User: How does a small helical binder cover an oily patch while accommodating the polar and charged groups around it? The target is an HPt domain-containing protein from Arthrobacter.

Target sequence: MSLLAACPDEGNAGPVSATVSPAGAGAPAAAETAPLVDPAALQELGEQVNSAALAKGFARDFSQMWEQRYGSLADALDRREQGAALDAVLSLKTSSSMVGGLRLAGLAGELEEAIRRGDLEHAASRLPELAARGGETVAELEFSYILWDG

Starting binder: SSPELAIIRLFARFYDAYRRRGEDDSARSVAKDFLRFMRAHGVDPEALLRSPRADEIVRALARHVRSLQ

This is the structural model for those sequences.
């Protein structure tokens, strides 16, 4: 889960990795291509929970909830319900940040801004990109846990 | 040093960071996800509030979750 330490503070203060607070909110301009999942967050996750098995279960929960969260967002945008869309995109953004999915969290943040300004059509136009990034993030999380266990 | 406590602290750190940045909607989203986690794993928010092992940011999160119920 968000034990991968993509915390809210990271994008605002230079390279700070010791605290778990750095933000995935407002994707940092830290790299031309940020990794799908922050490697430092994966290491910190294992250390904080003192259990690779629990960390894997936590990330699996994210993977299982991904489609539900994405579907809720897509449904709200299709119905043009700004409040529901905001709630759904915030859930996607914060859960992605907590699992260390920096690219997904950044993209969710871009949709959040569009939704807040009422540009629901623009947000909806970004859904295919969000879905692709979500699938890639789930795959990367599953691959990373294989590397931890061997 | 319970694995559940470490995860609880991670929720609390994100909650606290969003609150300190004035991102109350995001903090609320973290609290809602924490409520789901608590229900799935049998964690009682009242027990967290009474626990001497809970630090201040965990207690703040637990209070928010209690208000959601």
């Amino acid at each position: 889960m968000s034990l991968l330490a993509a915390c809210p503070d990271e994008g605002n203060a230079g390279p700070v990795s010791a605290t778990v607070s750095p933000a995935g909110a407002g994707a940092p301009a830290a790299a031309e291509t940020a990794p799908l999942v922050d490697p430092a967050a994966l290491q910190e996750l294992g250390e904080q929970v003192n259990s690779a098995a629990l960390a894997k279960g936590f990330a699996r929960d994210f993977s299982q909830m991904w489609e539900q969260r994405y579907g809720s967002l897509a449904d709200a945008l299709d119905r043009r319900e700004q409040g529901a869309a905001l709630d759904a995109v915030l859930s996607l953004k914060t859960s992605s940040s907590m699992v260390g999915g920096l690219r997904l969290a950044g993209l969710a943040g871009e949709l959040e801004e569009a939704i807040r300004r009422g540009d629901l059509e623009h947000a909806a136009s970004r859904l295919p990109e969000l879905a692709a990034r979500g699938g890639e993030t789930v795959a990367e999380l599953e691959f990373s846990y294989i590397l931890w266990d061997g | 040093s319970s694995p559940e406590l470490a995860i609880i602290r991670l929720f609390a750190r994100f909650y606290d960071a969003y609150r300190r940045r004035g991102e109350d909607d995001s903090a609320r989203s973290v609290a809602k996800d924490f409520l789901r986690f608590m229900r799935a794993h049998g964690v009682d928010p009242e027990a967290l509030l009474r626990s001497p092992r809970a630090d201040e940011i965990v207690r703040a999160l637990a209070r928010h979750v209690r208000s959601l119920q």

Model: All structures and binding outcomes here come from computation, not measurement. The binder's first helix lays hydrophobic side chains against target V49, L54, F58 and M98. Its second helix makes hydrogen bonds around target T94 and salt bridges to target R69 and R116. This design is the initial baseline.

User: What happens with L to G at position 10 and F to Q at position 11?

Model: In the first helix, binder L10 touches target L3 and F58, and binder F11 touches target F58 and M98. The mutant is predicted to be very harmful. The binder shifts and its G10 makes no lasting contact, although Q11 keeps the same partners. Lost hydrophobic surface is the likely cause, with neither mutation isolated.

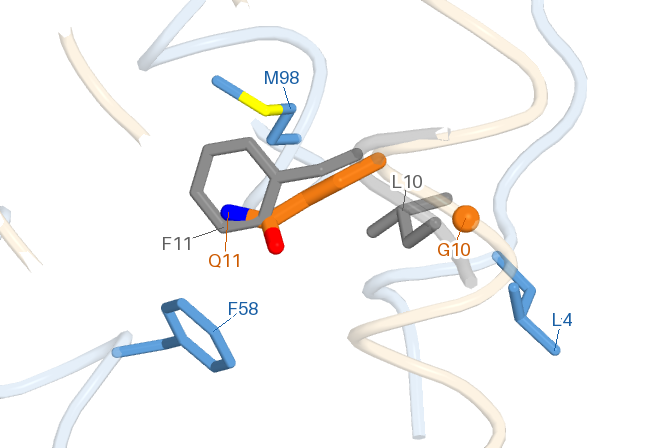
L to G at position 10 and F to Q at position 11 near target F58 and M98, with old side chains gray, new ones orange and target residues blue. These views use one predicted model apiece and draw its polar contacts as dashes; the description keeps to bonds found in a majority of the models.

User: And F to Q at position 14 with R to E at position 36?

Model: Binder F14 rests against target A6, C7, S97 and M98, while second-helix R36 touches target M65 near the like-charged R69. This pair comes out behind in the prediction. Binder Q14 touches target T94 and M98, hydrogen-bonding to the former's backbone, and binder E36 forms a salt bridge with target R69. These polar gains apparently cannot replace the lost packing.

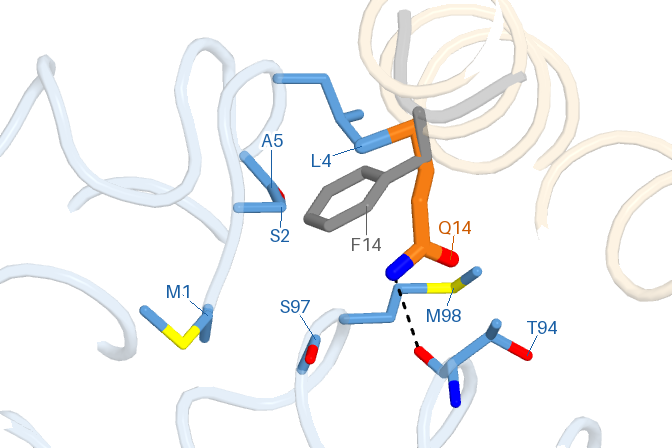
F to Q at position 14, beside target T94, S97 and M98.

User: What about I to M at position 7?

Model: Binder I7, in the first helix, meets target V49, L54 and F58. The mutation is predicted to be harmless, without benefit, and is not kept. Methionine trades target L54 for L45, plausibly an even hydrophobic exchange.

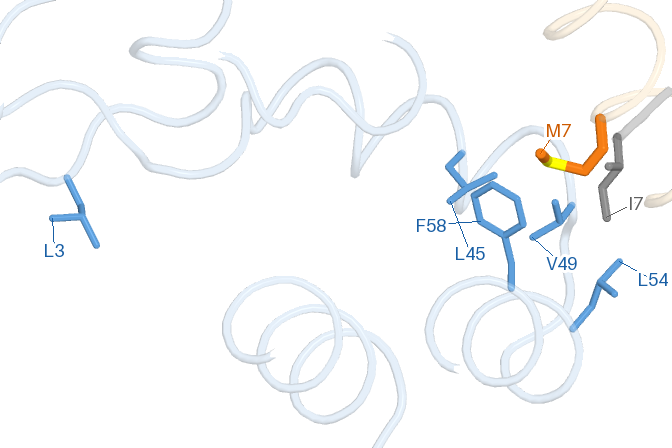
I to M at position 7, among target L45, V49, L54 and F58.

User: How about E to F at position 4 and D to Y at position 33?

Model: Binder E4 grazes target L54, and binder D33 has a salt bridge to target R69. The computed result is level with the baseline, which stays. Binder F4 remains peripheral, Y33 lies against target F58, S95 and M98, and binder I7 loses target F58. New packing may offset the losses.

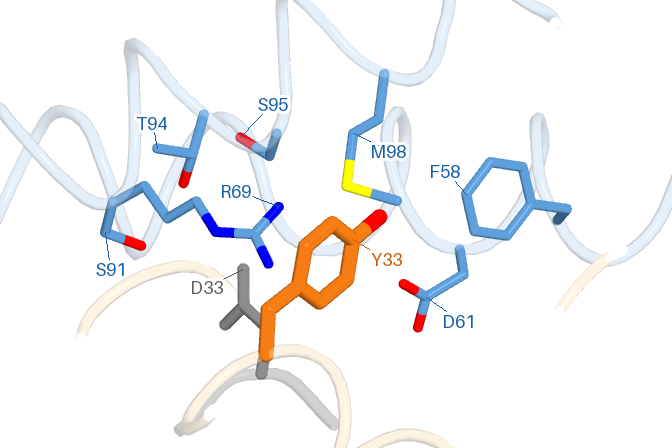
D to Y at position 33, with target F58, R69, S95 and M98.

User: And R to M at both positions 13 and 20?

Model: Binder R13 brushes target V20, and binder R20 pairs with target D9. The mutant is computed to be unfavorable. Neither methionine holds a contact, and as the binder moves, its P3 gains target S51 and its F14 loses target C7. Removing the salt bridge may be responsible.

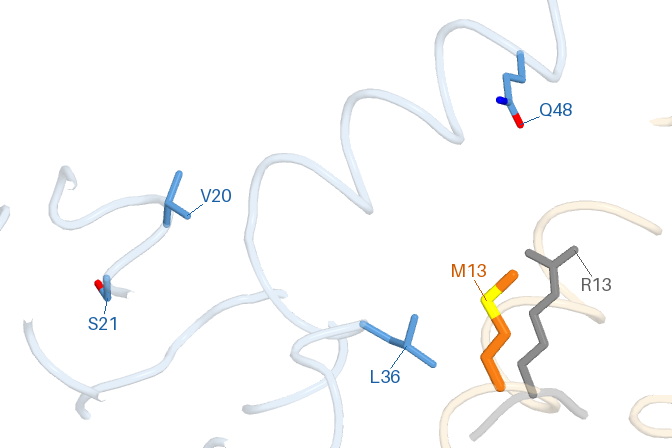
R to M at position 13, near target V20 and S21.

User: What does R to H at position 13 do alone?

Model: Replacing that glancing contact with target V20 is predicted to be neutral, so the baseline stands. Histidine finds no stable partner, and the binder again shifts, parting its F14 from target C7. This points toward position 20 in the previous mutant, though histidine and methionine need not behave alike.

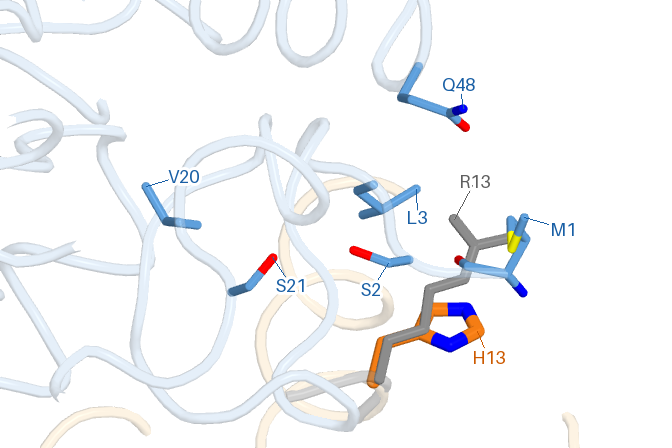
R to H at position 13, near target V20 and S21.

User: What about V to L at position 30?

Model: Binder V30, in the second helix, sits against target T94. Leucine comes out behind in the prediction. It touches target M98 instead, the binder moves, and binder S29 loses its hydrogen bond to target T94. The extra bulk may disturb a close fit.

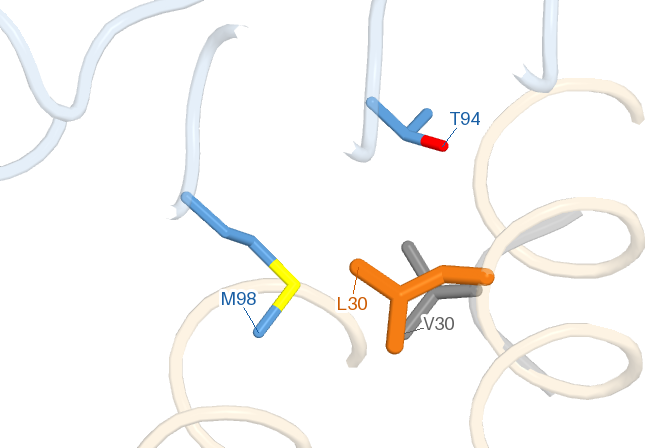
V to L at position 30, beside target T94 and M98.

User: And L to F at position 10 with F to W at position 14?

Model: Binder L10 contacts target L3 and F58, and binder F14 contacts target A6, C7, S97 and M98. The pair is predicted to be helpful and becomes the baseline. Binder F10 reaches target L4, L45, F58 and M98, while binder W14 adds target P8. The binder resettles, its I7 leaving target L54. Larger aromatics probably fill the hydrophobic surface better, though their shares are unresolved.

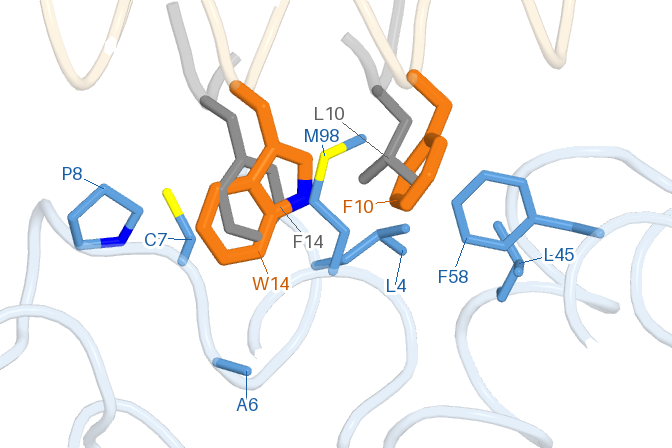
L to F at position 10 and F to W at position 14, with target P8, L45, F58 and M98.

User: How about W to F at position 14 and R to A at position 21?

Model: Binder W14 spans target A6, C7, P8, S97 and M98, and binder R21 hydrogen-bonds to the backbone of target P8. This mutant is computed to be unfavorable. In the shifted complex, binder F14 retains only target S97 and M98, and binder A21 loses touch. Either loss could matter, despite a hydrogen bond gained between binder S26 and target K93.

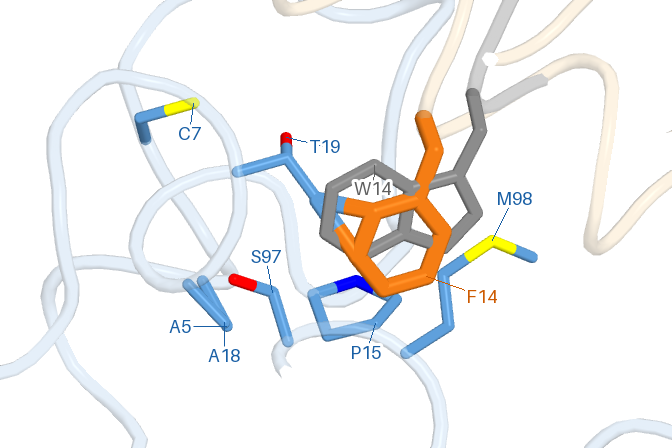
W to F at position 14, near target C7, S97 and M98.

User: What follows from E to R at position 4 and A to M at position 17?

Model: Binder E4 skims target L54, and first-helix A17 nestles against target P8. The mutant comes out far behind in the prediction. Neither replacement keeps a contact, and the binder shifts, its I7 regaining target L54. Methionine may be too large here, although the charge reversal could contribute.

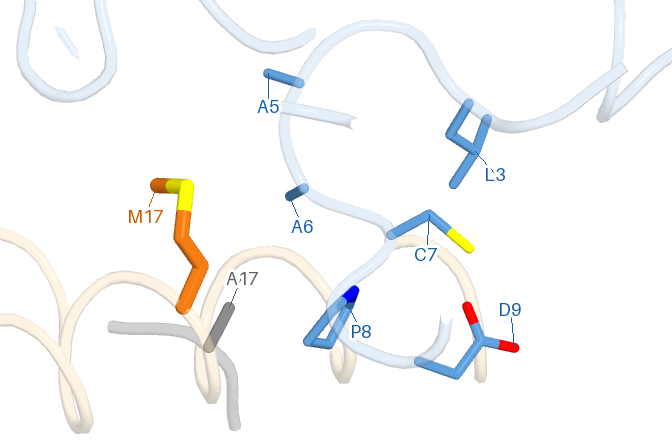
A to M at position 17, near target C7, P8 and D9.

User: And A to V at position 17 alone?

Model: Replacing the alanine against target P8 is predicted to be harmful. Valine makes no lasting contact, and the displaced binder's W14 loses target C7 while its S26 bonds to target K93. Both substitutions at position 17 suggest little spare room.

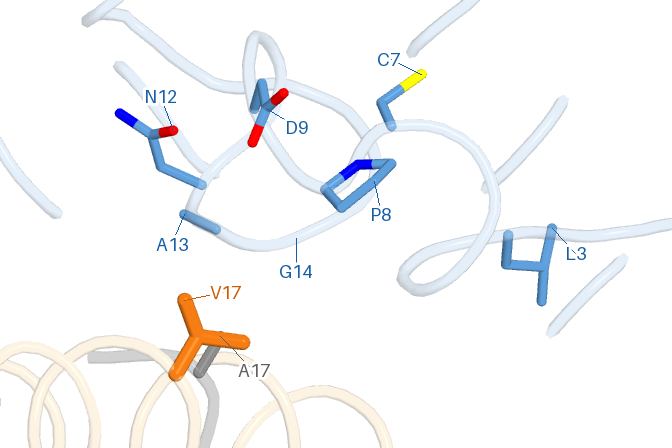
A to V at position 17, near target C7 and P8.

User: What about F to M at position 10 and R to L at position 28?

Model: Binder F10 touches target L4, L45, F58 and M98, and second-helix R28 pairs with target D87. The combination is computed to be strongly unfavorable. Methionine meets target L3, L4 and F58, leucine has no stable partner, and binder I7 regains target L54. Losing the ring, the salt bridge or both could explain it.

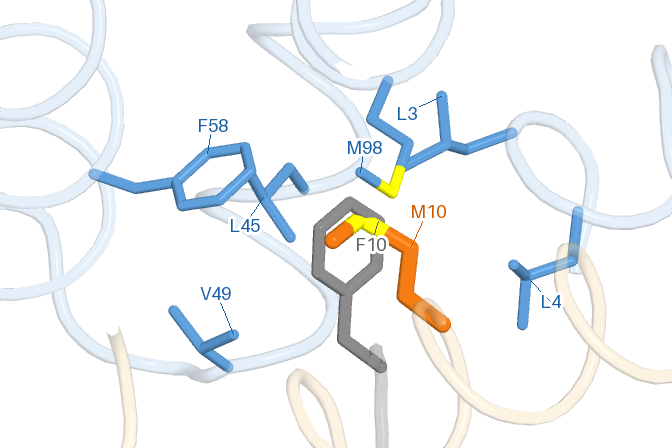
F to M at position 10, among target L3, L4, L45, F58 and M98.

User: What does I to M at position 7 do on this baseline?

Model: Binder I7 now touches only target V49. Methionine comes out ahead in the prediction and is carried forward. It adds target L45 and F58, while binder S29 settles against target T94. The same mutation is neutral in the starting design, so its flexible chain probably helps by reaching surface that isoleucine now misses.

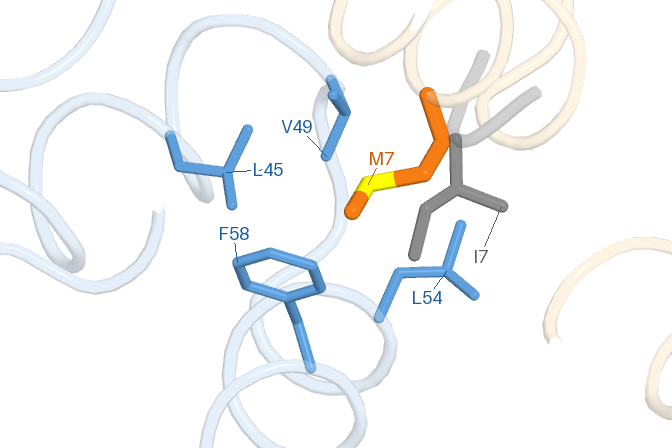
I to M at position 7, with target L45, V49 and F58.

User: And F to A at position 34 with A to K at position 40?

Model: Neither of these second-helix residues holds a target contact. The mutant is computed to be favorable and becomes the baseline. Binder A34 stays out of contact, K40 just reaches target G57, and binder D33 gains target M98. Meanwhile, binder W14 loses target P8, and binder R36 loses a salt bridge to target D61. These contacts do not explain the gain.

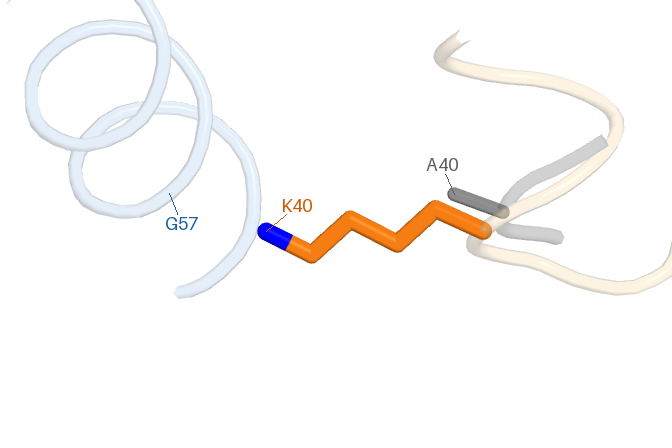
A to K at position 40, near target G57.

User: How about R to Y at position 20?

Model: Binder R20 has no regular target partner in this baseline. The mutation is predicted to be harmless but is not adopted. Tyrosine also finds none, which likely explains the indifference, though binder P3 gains target S51.

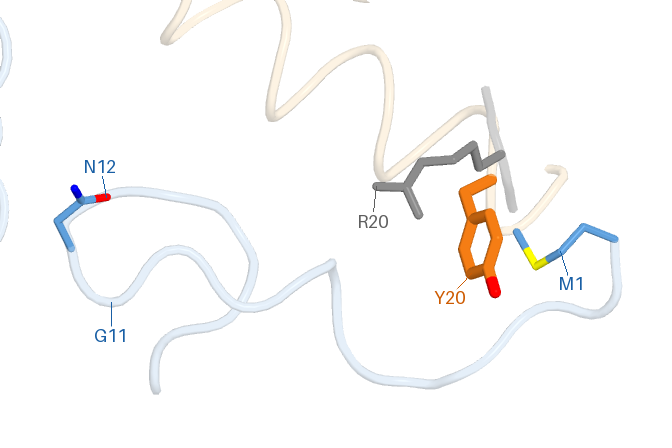
R to Y at position 20, with target M1, G11 and N12.

User: What about A to G at position 6 and S to E at position 29?

Model: Binder A6 touches target V49, while binder S29 lies against target L90 and T94, hydrogen-bonding to both. The prediction is about even, leaving the baseline unchanged. Glycine only grazes target V49, and glutamate meets target L90 and S91 near the like-charged D87. New contacts from binder P3 to target S51 and binder M7 to target L54 may compensate.

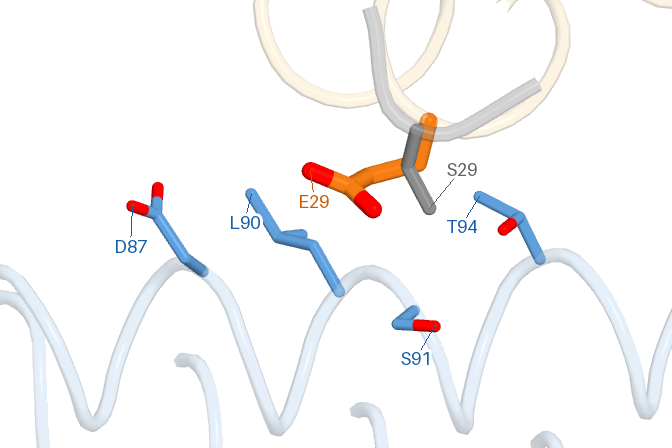
S to E at position 29, among target D87, L90, S91 and T94.

User: And R to F at position 36?

Model: Binder R36 touches target M65, close to the positive target R69. The mutation is computed to be neutral and is not kept. Phenylalanine rests against target D61, and binder W14 regains target P8. Relief from repulsion may be offset by placing an oily ring beside an acid.

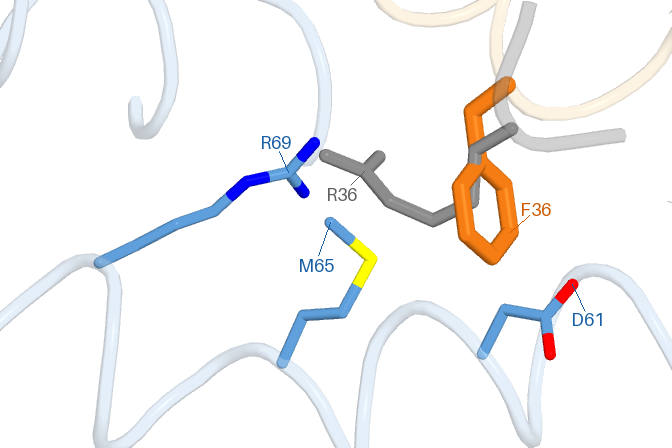
R to F at position 36, beside target D61, M65 and R69.

User: What happens with E to Q at position 4 and K to L at position 40?

Model: Binder E4 now rests on target L54, and binder K40 brushes target G57. The mutant comes out level in the prediction, so the baseline holds. Glutamine and leucine lightly touch target L54 and D61, respectively, while binder R36 leaves target R69 to pair with target D61. Both mutated positions seem peripheral.

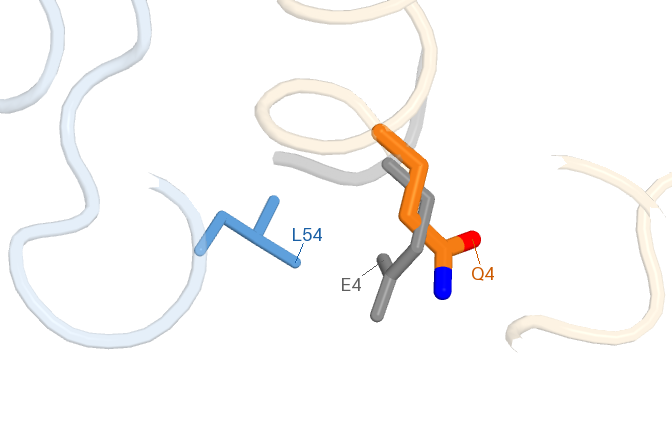
E to Q at position 4, beside target L54.

User: And D to H at position 33 with R to P at position 36?

Model: Binder D33 pairs with target R69 and touches target M98, while binder R36 lies on target M65. The pair is predicted to be harmless, with no gain to carry forward. Histidine hydrogen-bonds to target R69, T94 and the S91 backbone, and contacts target S95 and M98. Proline has no partner, and binder P3 gains target S51. Histidine's contacts may balance the lost salt bridge and proline's strain on the helix.

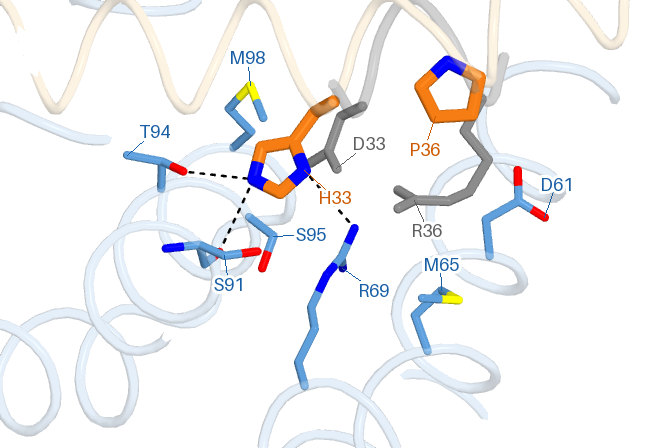
D to H at position 33 and R to P at position 36, with target M65, R69, S91 and T94.

User: Which design is best overall?

Model: The one combining binder M7, F10, W14, A34 and K40, which comes out far ahead of the start in the prediction.

Its sequence: SSPELAMIRFFARWYDAYRRRGEDDSARSVAKDALRFMRKHGVDPEALLRSPRADEIVRALARHVRSLQ

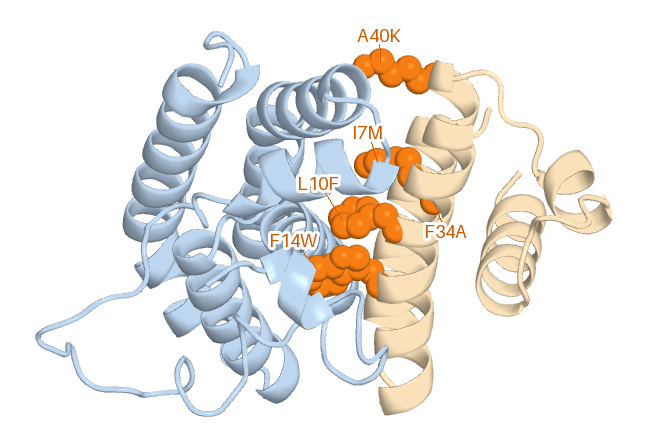
The final complex, with the target pale blue, the binder pale orange and side chains that differ from the start as orange spheres.

User: What does this target want from a binder?

Model: The predictions favor a hydrophobic first helix, with flexible M7 and aromatic F10, F11 and W14 covering target L45, V49, F58 and M98. Mutants that shrink those aromatics fall behind, although each carries more than one mutation. Larger is not always favored: binder positions 17 and 30 do best as alanine and valine among the residues tried.

On the second helix, binder D25 and D33 pair with target R116 and R69, and binder S29 bonds to target T94. Positions 29, 33 and 36 accept quite different side chains, and A34 with K40 is favored for unclear reasons. The predictions argue against thinning the aromatic core, making it polar, or crowding the close approaches to target P8 and T94.